A single leucine on a helix of the target lies beneath several nonpolar side chains of the starting design, with charged residues and tyrosines farther out. The target is the Nup54 alpha-helical domain-containing nucleoporin of Neocallimastix californiae, and the design is a 71-residue minibinder. None of these binders was made or tested; all structures and binding effects are predictions.

Target: MNVFKILNTLPLLENYNNDINEWIEELTELFELWNIKEQERRFILCKECVNKEIRYVLDELKEKNNQVPSLKEIKIALEEYLEITSSVKYWNLINLKINSNESISNFNYKYLRKYNDIDSNIKKLITVNNYVNSIRSRIYPCLRILEEEIEDIKEAIKYAEKVERIEKKLNLNLNNIYKNNKME

Starting design: MKYDSKTIRLARELKKEFKKPDADPDKVVNLAVKLILQLEKVLKERGIPFDPFGFASGLEHNLDNLNIDKQ

Here is the predicted structure of the unmutated complex.
Amino acid sequence: MNVFKILNTLPLLENYNNDINEWIEELTELFELWNIKEQERRFILCKECVNKEIRYVLDELKEKNNQVPSLKEIKIALEEYLEITSSVKYWNLINLKINSNESISNFNYKYLRKYNDIDSNIKKLITVNNYVNSIRSRIYPCLRILEEEIEDIKEAIKYAEKVERIEKKLNLNLNNIYKNNKME
Amino acid sequence: MKYDSKTIRLARELKKEFKKPDADPDKVVNLAVKLILQLEKVLKERGIPFDPFGFASGLEHNLDNLNIDKQ
């Protein structure tokens, strides 16, 4: 049996939309095809399919159980890990608040990166009102339109940036006008 | 409160431009400055205190509170 052929055919678990059931089924079929029955060897091959973060989860599972985990145990542990990780990402986004001296543009960059990292099924739970709550301390002027007229979160983000740009320019113009009045 | 025709016209024009998704920011700012200066003038003549920077930092909200559509 050619070890390189096995390694080149391994089903990889690469992204958040991977179906763990399908991955386990593909591994099981591969192990049966190549007559790989030993649980230790199966475990080593599972670790070759995943990144360092998930490999750590598998190693902790082996340490916790004080023995090599089965494919069933690996499946359950990975399903639980991804559900917890997704929940943490969701709550971290919902609780993300703009800092007192932070521009909406800088906040939106951070917000969008975290938002885009969330699983597509969970993104549907994130509303414009959640975004408004994250920036409420800074955006009183545009609050009504964001709460009532915009239903798409990416449109809400663009609108908030527009309002900030307008108010910044307006403030600069007023400063120039009223600086001369203060010297009087 | 009843506003003069110039104030009403500036406020309506600004409200219209502010809502446009593709509005030119410089046009919106120019209208906002004109409105703020007009409000300062009119309210000072009536002895009513007015904060230009306070109005500017809540522009949409403060513009809506003028209730110009009820004039």
């Amino acid at each position: 049996m050619n070890v390189f052929k096995i390694l080149n055919t391994l089903p990889l678990l690469e992204n958040y939309n991977n179906d763990i059931n399908e991955w386990i089924e593909e591994l099981t079929e591969l192990f049966e095809l190549w007559n790989i029955k030993e649980q230790e060897r199966r475990f080593i091959l599972c670790k070759e399919c995943v990144n360092k973060e998930i490999r750590y989860v598998l190693d902790e599972l082996k340490e916790k159980n004080n023995q090599v985990p089965s494919l069933k145990e690996i499946k359950i542990a990975l399903e639980e890990y991804l559900e917890i990780t997704s929940s943490v990402k969701y709550w971290n986004l919902i609780n993300l608040k703009i800092n007192s001296n932070e521009s909406i543009s800088n906040f939106n960059y951070k917000y969008l990166r975290k938002y885009n990292d969330i699983d597509s099924n969970i993104k549907k739970l994130i509303t414009v009102n959640n975004y408004v709550n994250s920036i409420r301390s800074r955006i009183y002027p545009c609050l009504r339109i964001l709460e009532e007229e915009i239903e798409d979160i990416k449109e809400a983000i663009k609108y908030a940036e527009k309002v900030e740009r307008i108010e910044k320019k307006l403030n600069l113009n007023l400063n120039n006008i009223y600086k001369n009045n203060k010297m009087e | 409160m009843k506003y003069d025709s110039k104030t009403i016209r500036l406020a309506r024009e600004l409200k219209k431009e502010f809502k446009k998704p593709d509005a030119d920011p410089d046009k919106v700012v120019n209208l906002a400055v004109k409105l703020i200066l007009q409000l300062e003038k009119v309210l000072k003549e009536r002895g009513i205190p007015f904060d230009p920077f306070g109005f500017a930092s809540g522009l949409e909200h403060n513009l809506d509170n003028l209730n110009i559509d009820k004039q």

That leucine is L170. Every mutation below is in the binder, and residues numbered above 100 belong to the target.

The first trial changes P to D at position 25. Next to the starting design, this variant is predicted to bind better. In helix 2, the proline only grazes the target, whereas aspartate lies against R165 and K169 and forms salt bridges with both. Although D26 loses its bridge to K169, placing a negative charge by this basic pair probably explains the gain. This becomes the current lead.

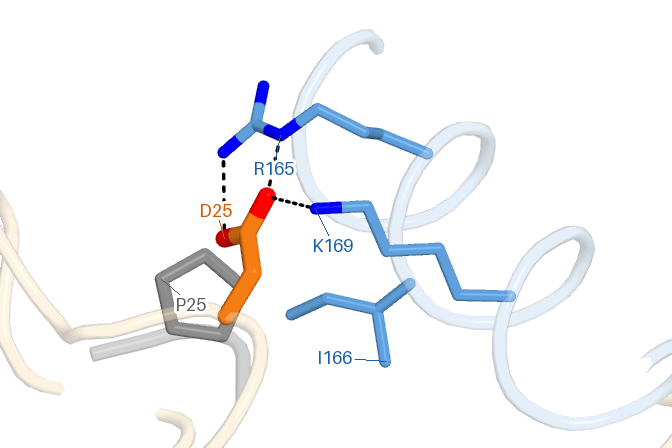
P to D at position 25 near target R165, I166 and K169, with the old side chain gray, the new orange and the target blue. Here and below, any dashes link polar atoms that lie close in one sampled model; the description keeps to bonds found in a majority of the models.

Given V to A at position 28 and V to L at 29, the lead will likely bind far worse. Alanine nearly loses contact with I166, and leucine keeps K169 and L170 but misses N173. Both valines may fit this face of helix 2 closely, so they stay.

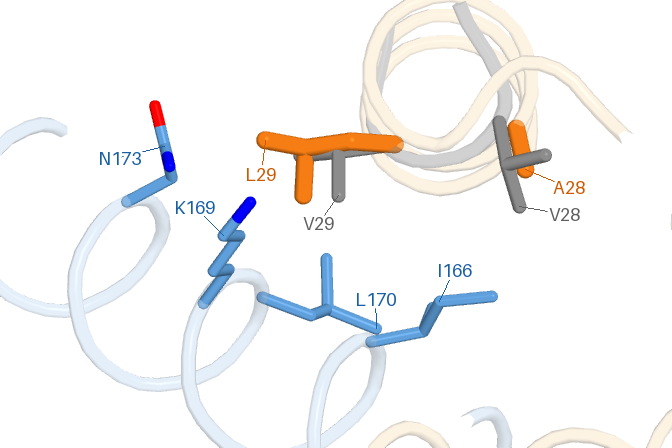
V to A at 28 and V to L at 29, with target I166, K169, L170 and N173.

Changing H to Y at position 61 leaves the binder about as sticky in the model. Neither side chain, in helix 4, makes steady contact with the target, and the mutation is not kept.

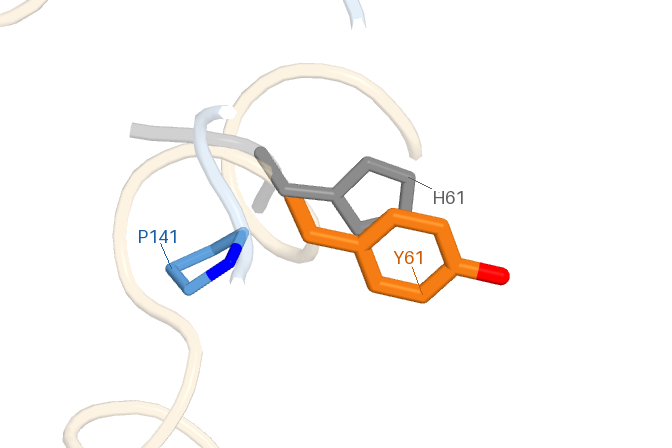
H to Y at 61, with target P141.

Next to the current lead, a variant with E to D at position 40 and F to Y at 53 is predicted to bind about equally well. The shorter acid still hydrogen-bonds to Y178. Tyrosine, in helix 3, trades packing against Y178 for hydrogen bonds to N175 and the L174 backbone, while L37 reaches I177 and Y178. Gains and losses may cancel, and the lead stands.

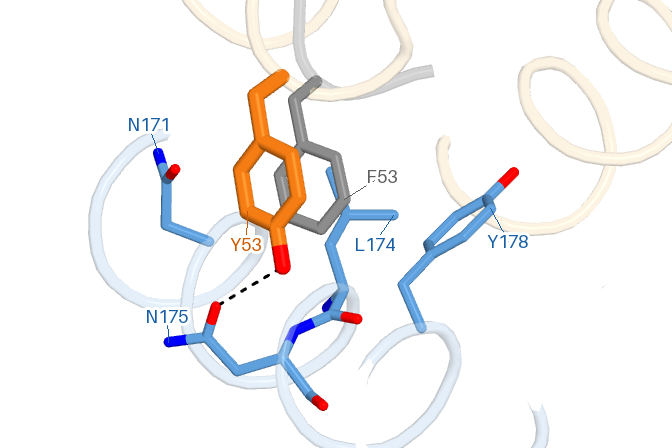
F to Y at 53, with target N171, L174, N175 and Y178.

With V to E at position 28, F to D at 53, E to Q at 60 and H to E at 61, the binder is expected to bind far worse. No reliable bound arrangement emerges, so new contacts cannot be read. Putting charges where V28 and F53 made nonpolar contacts is a plausible cause. The set is dropped.

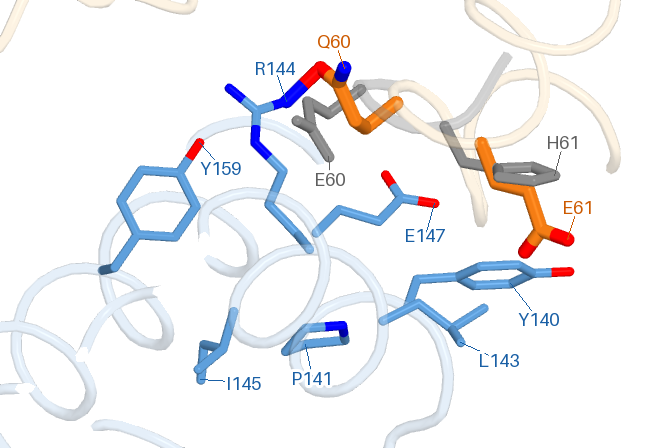
E to Q at 60 and H to E at 61, with target Y140, R144 and Y159 among others.

Changing F to Y at position 18, D to Y at 25, A to M at 56 and E to F at 60 makes the modelled binder far less sticky. The larger side chains find new contacts, with M56 reaching N171 and L174. However, position 25 loses its salt bridges and position 60 its hydrogen bond to Y159. Added bulk apparently cannot compensate, and none is retained.

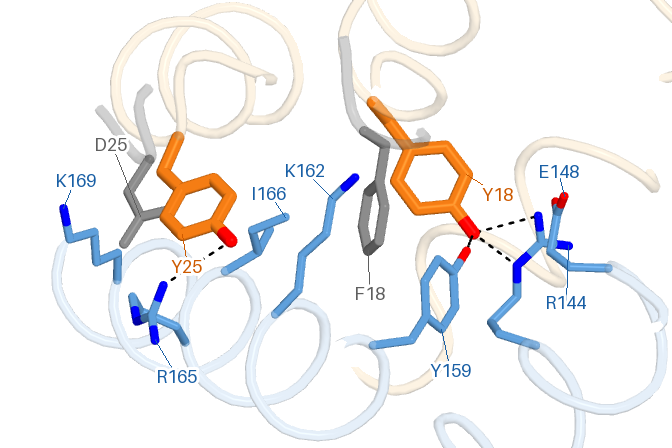
D to Y at 25 and F to Y at 18, with target R144, K162, R165 and their neighbors.

Against the lead, F to L at position 18, V to A at 29, A to L at 56 and L to F at 59 give far weaker predicted binding. L56 covers more of the target, but L18 no longer rests on K162 and I166, and A29 loses L170 and N173. These lost contacts may outweigh the gain, so the lead remains.

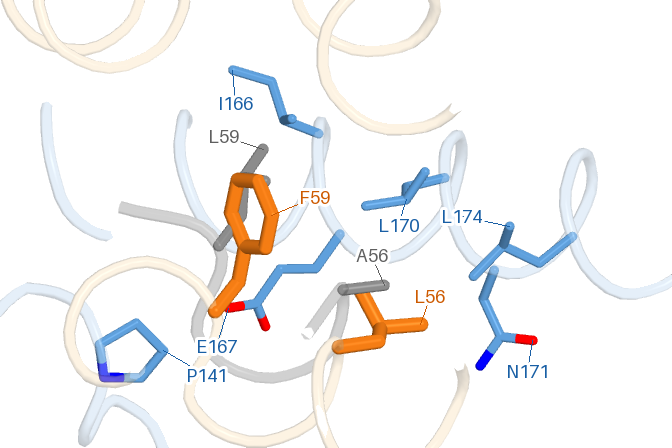
A to L at 56 and L to F at 59, with target E167, L170, L174 and nearby residues.

If the lead takes E to I at position 40 and L to G at 59, it will likely bind far worse. Isoleucine cannot hydrogen-bond to Y178. Glycine gives up the contact with L170 and may loosen helix 4, and the backbone bonds to E167 disappear. Both are discarded.

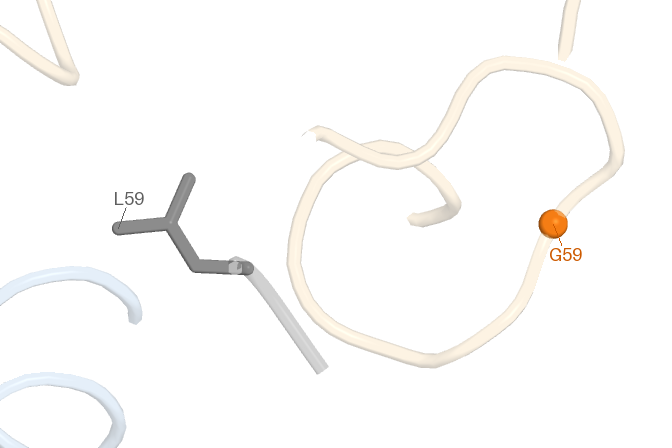
L to G at 59, with the old binder laid onto the new pose and no target residue near enough to draw.

Changing D to E at position 25, A to R at 32, F to I at 53 and E to M at 60 sharply reduces computed binding. E25 preserves the salt bridges, but I53 loses N175 and Y178, and M60 loses Y159. Arginine also brings a charge against nonpolar L170. No single mutation can be blamed, and none is kept.

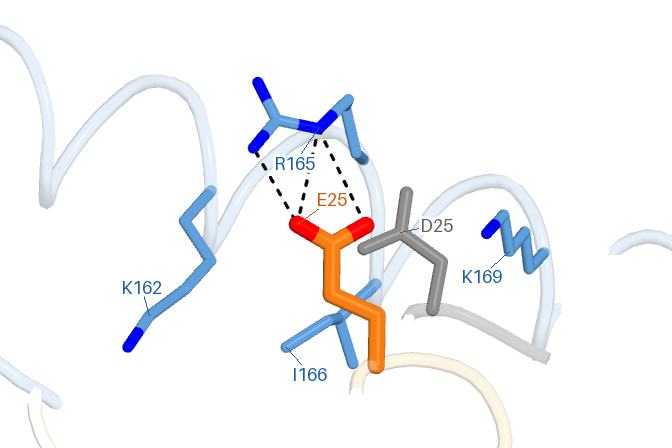
D to E at 25, with target K162, R165, I166 and K169.

Next to the lead, a variant with N to D at position 30, P to V at 52, A to P at 56 and H to Y at 61 is predicted to bind better. In helix 3, V52 adds L174 to its Y178 contact, and P56 extends from L170 to N171 and L174. Y61 now meets Y140 and L143, while D30 has no steady partner. Since Y61 alone made little difference, the gain probably depends on the others, perhaps through closer packing around L174. All four enter the current lead.

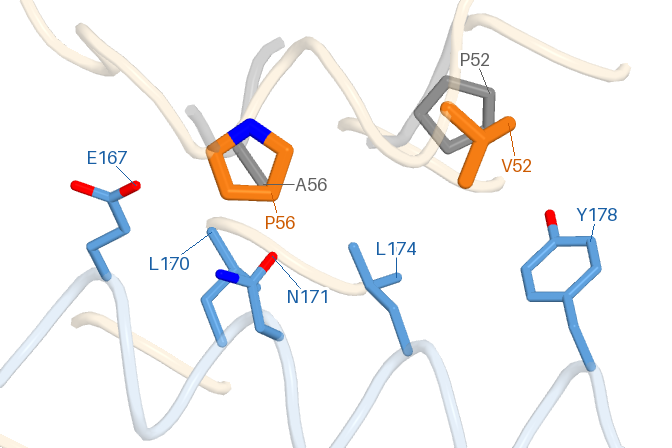
A to P at 56 and P to V at 52, with target E167, L170, N171, L174 and Y178.

Given S to P at position 57, the new lead will likely bind much as before. Either loop residue only brushes Y140 and E167, so there seems little to gain or lose. Serine stays.

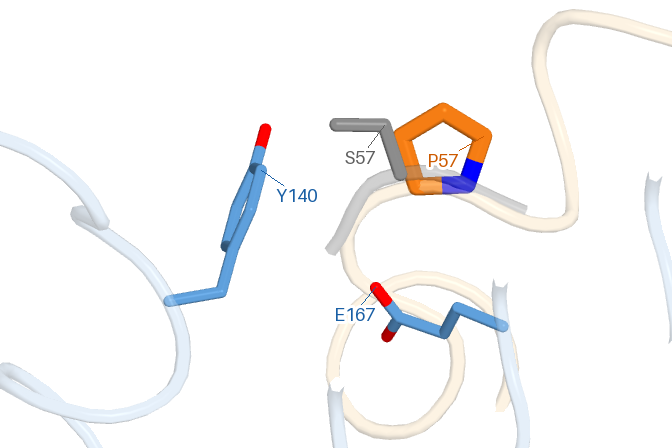
S to P at 57, with target Y140 and E167.

Changing G to F at position 58 and N to G at 67, both in loops, makes the binder stickier in the model. Phenylalanine settles against Y140, which glycine hardly reached, and E60 gains packing and hydrogen bonds there too. Position 67 has no steady contact either way, so the new ring is the likelier cause, though it is not tried alone. Both join the current lead.

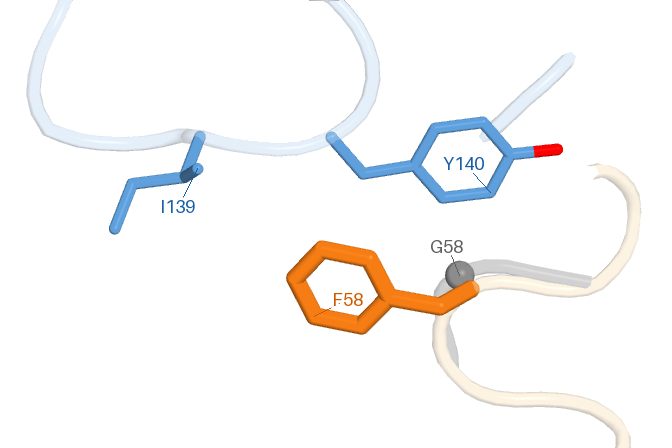
G to F at 58, with target I139 and Y140.

Compared with this lead, V to A at position 29, F to M at 58, E to D at 60 and D to S at 64 are predicted to weaken binding greatly. M58 still touches Y140, but A29 retains only K169, and S64 loses the salt bridge to R144. D60 keeps its own bridge but seems too short for side-chain hydrogen bonds to Y140 and Y159. The lead is unchanged.

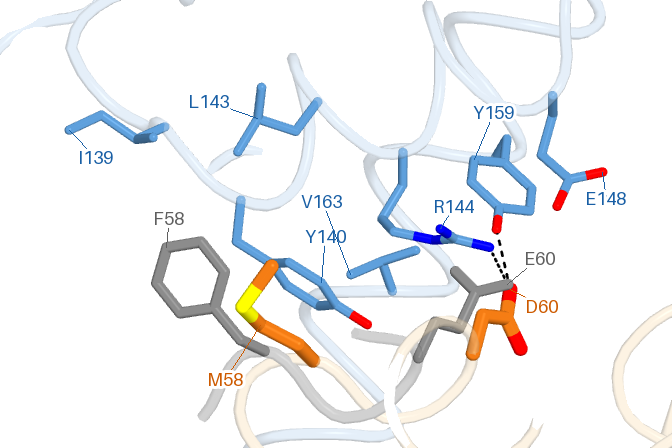
E to D at 60 and F to M at 58, with target Y140, R144, Y159 and surrounding residues.

With L to S at position 59 and E to Y at 60, the binder will likely bind far worse. Serine leaves L170, and tyrosine merely rests on R144, without glutamate's salt bridge or hydrogen bonds. Helix 4 thus appears to lose both a nonpolar and a polar anchor, and the pair is rejected.

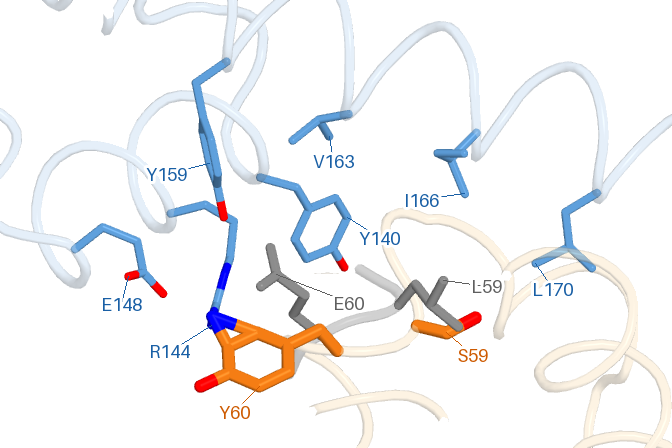
E to Y at 60 and L to S at 59, with target Y140, R144, Y159 and L170 among others.

Changing F to L at position 53 and E to Y at 60 renders the modelled binder far less sticky. Leucine misses Y178, and tyrosine scarcely reaches R144. L59 is intact this time, which points toward the lost glutamate, although L53 may contribute. Neither is kept.

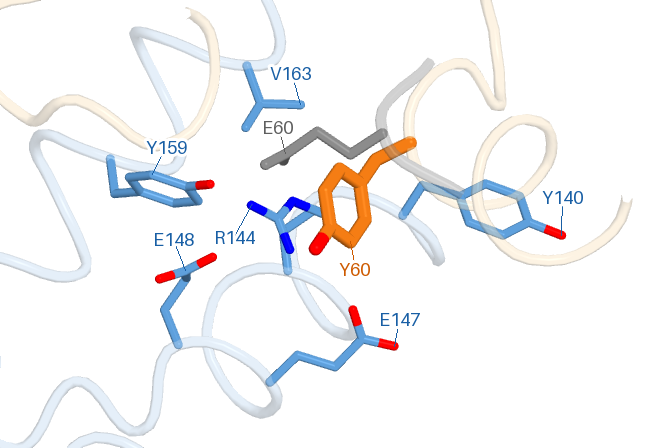
E to Y at 60, with target Y140, R144, E147, E148, Y159 and V163.

The best design is the lead from the twelfth trial, predicted to bind far better than the start and with a confidently modelled interface. It carries D25, D30, V52, P56, F58, Y61 and G67.

Final design: MKYDSKTIRLARELKKEFKKPDADDDKVVDLAVKLILQLEKVLKERGIPFDVFGFPSFLEYNLDNLGIDKQ

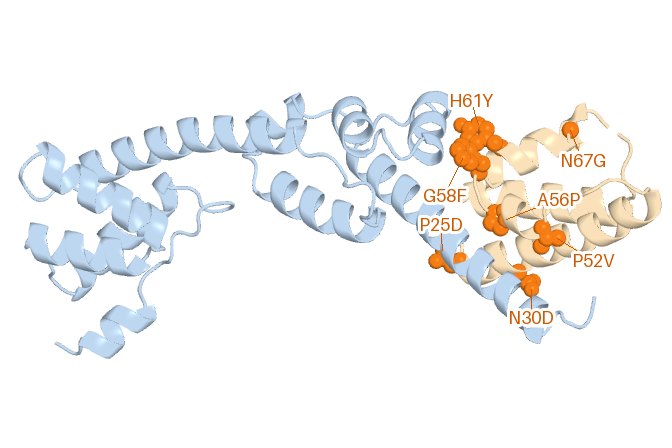
The final complex, with the target pale blue, the binder pale orange and side chains that differ from the start as orange spheres.

For this target, the predictions favor close nonpolar cover of I166, L170 and L174, supplied by binder F18, V28, V29, A32, I36, V52, P56 and L59. They favor aromatic rings by the target's tyrosines, with F or Y at position 53 near Y178, and F58 and Y61 against Y140. Acids suit the edges: D25 by R165 and K169, an acid at 40 by Y178, and E60 and D64 by R144, with E60 also reaching Y140 and Y159. The predictions disfavor shrinking the nonpolar side chains, putting charges among them, or replacing D25 or E60 with uncharged residues, though each of these warnings rests on mutations made in combination.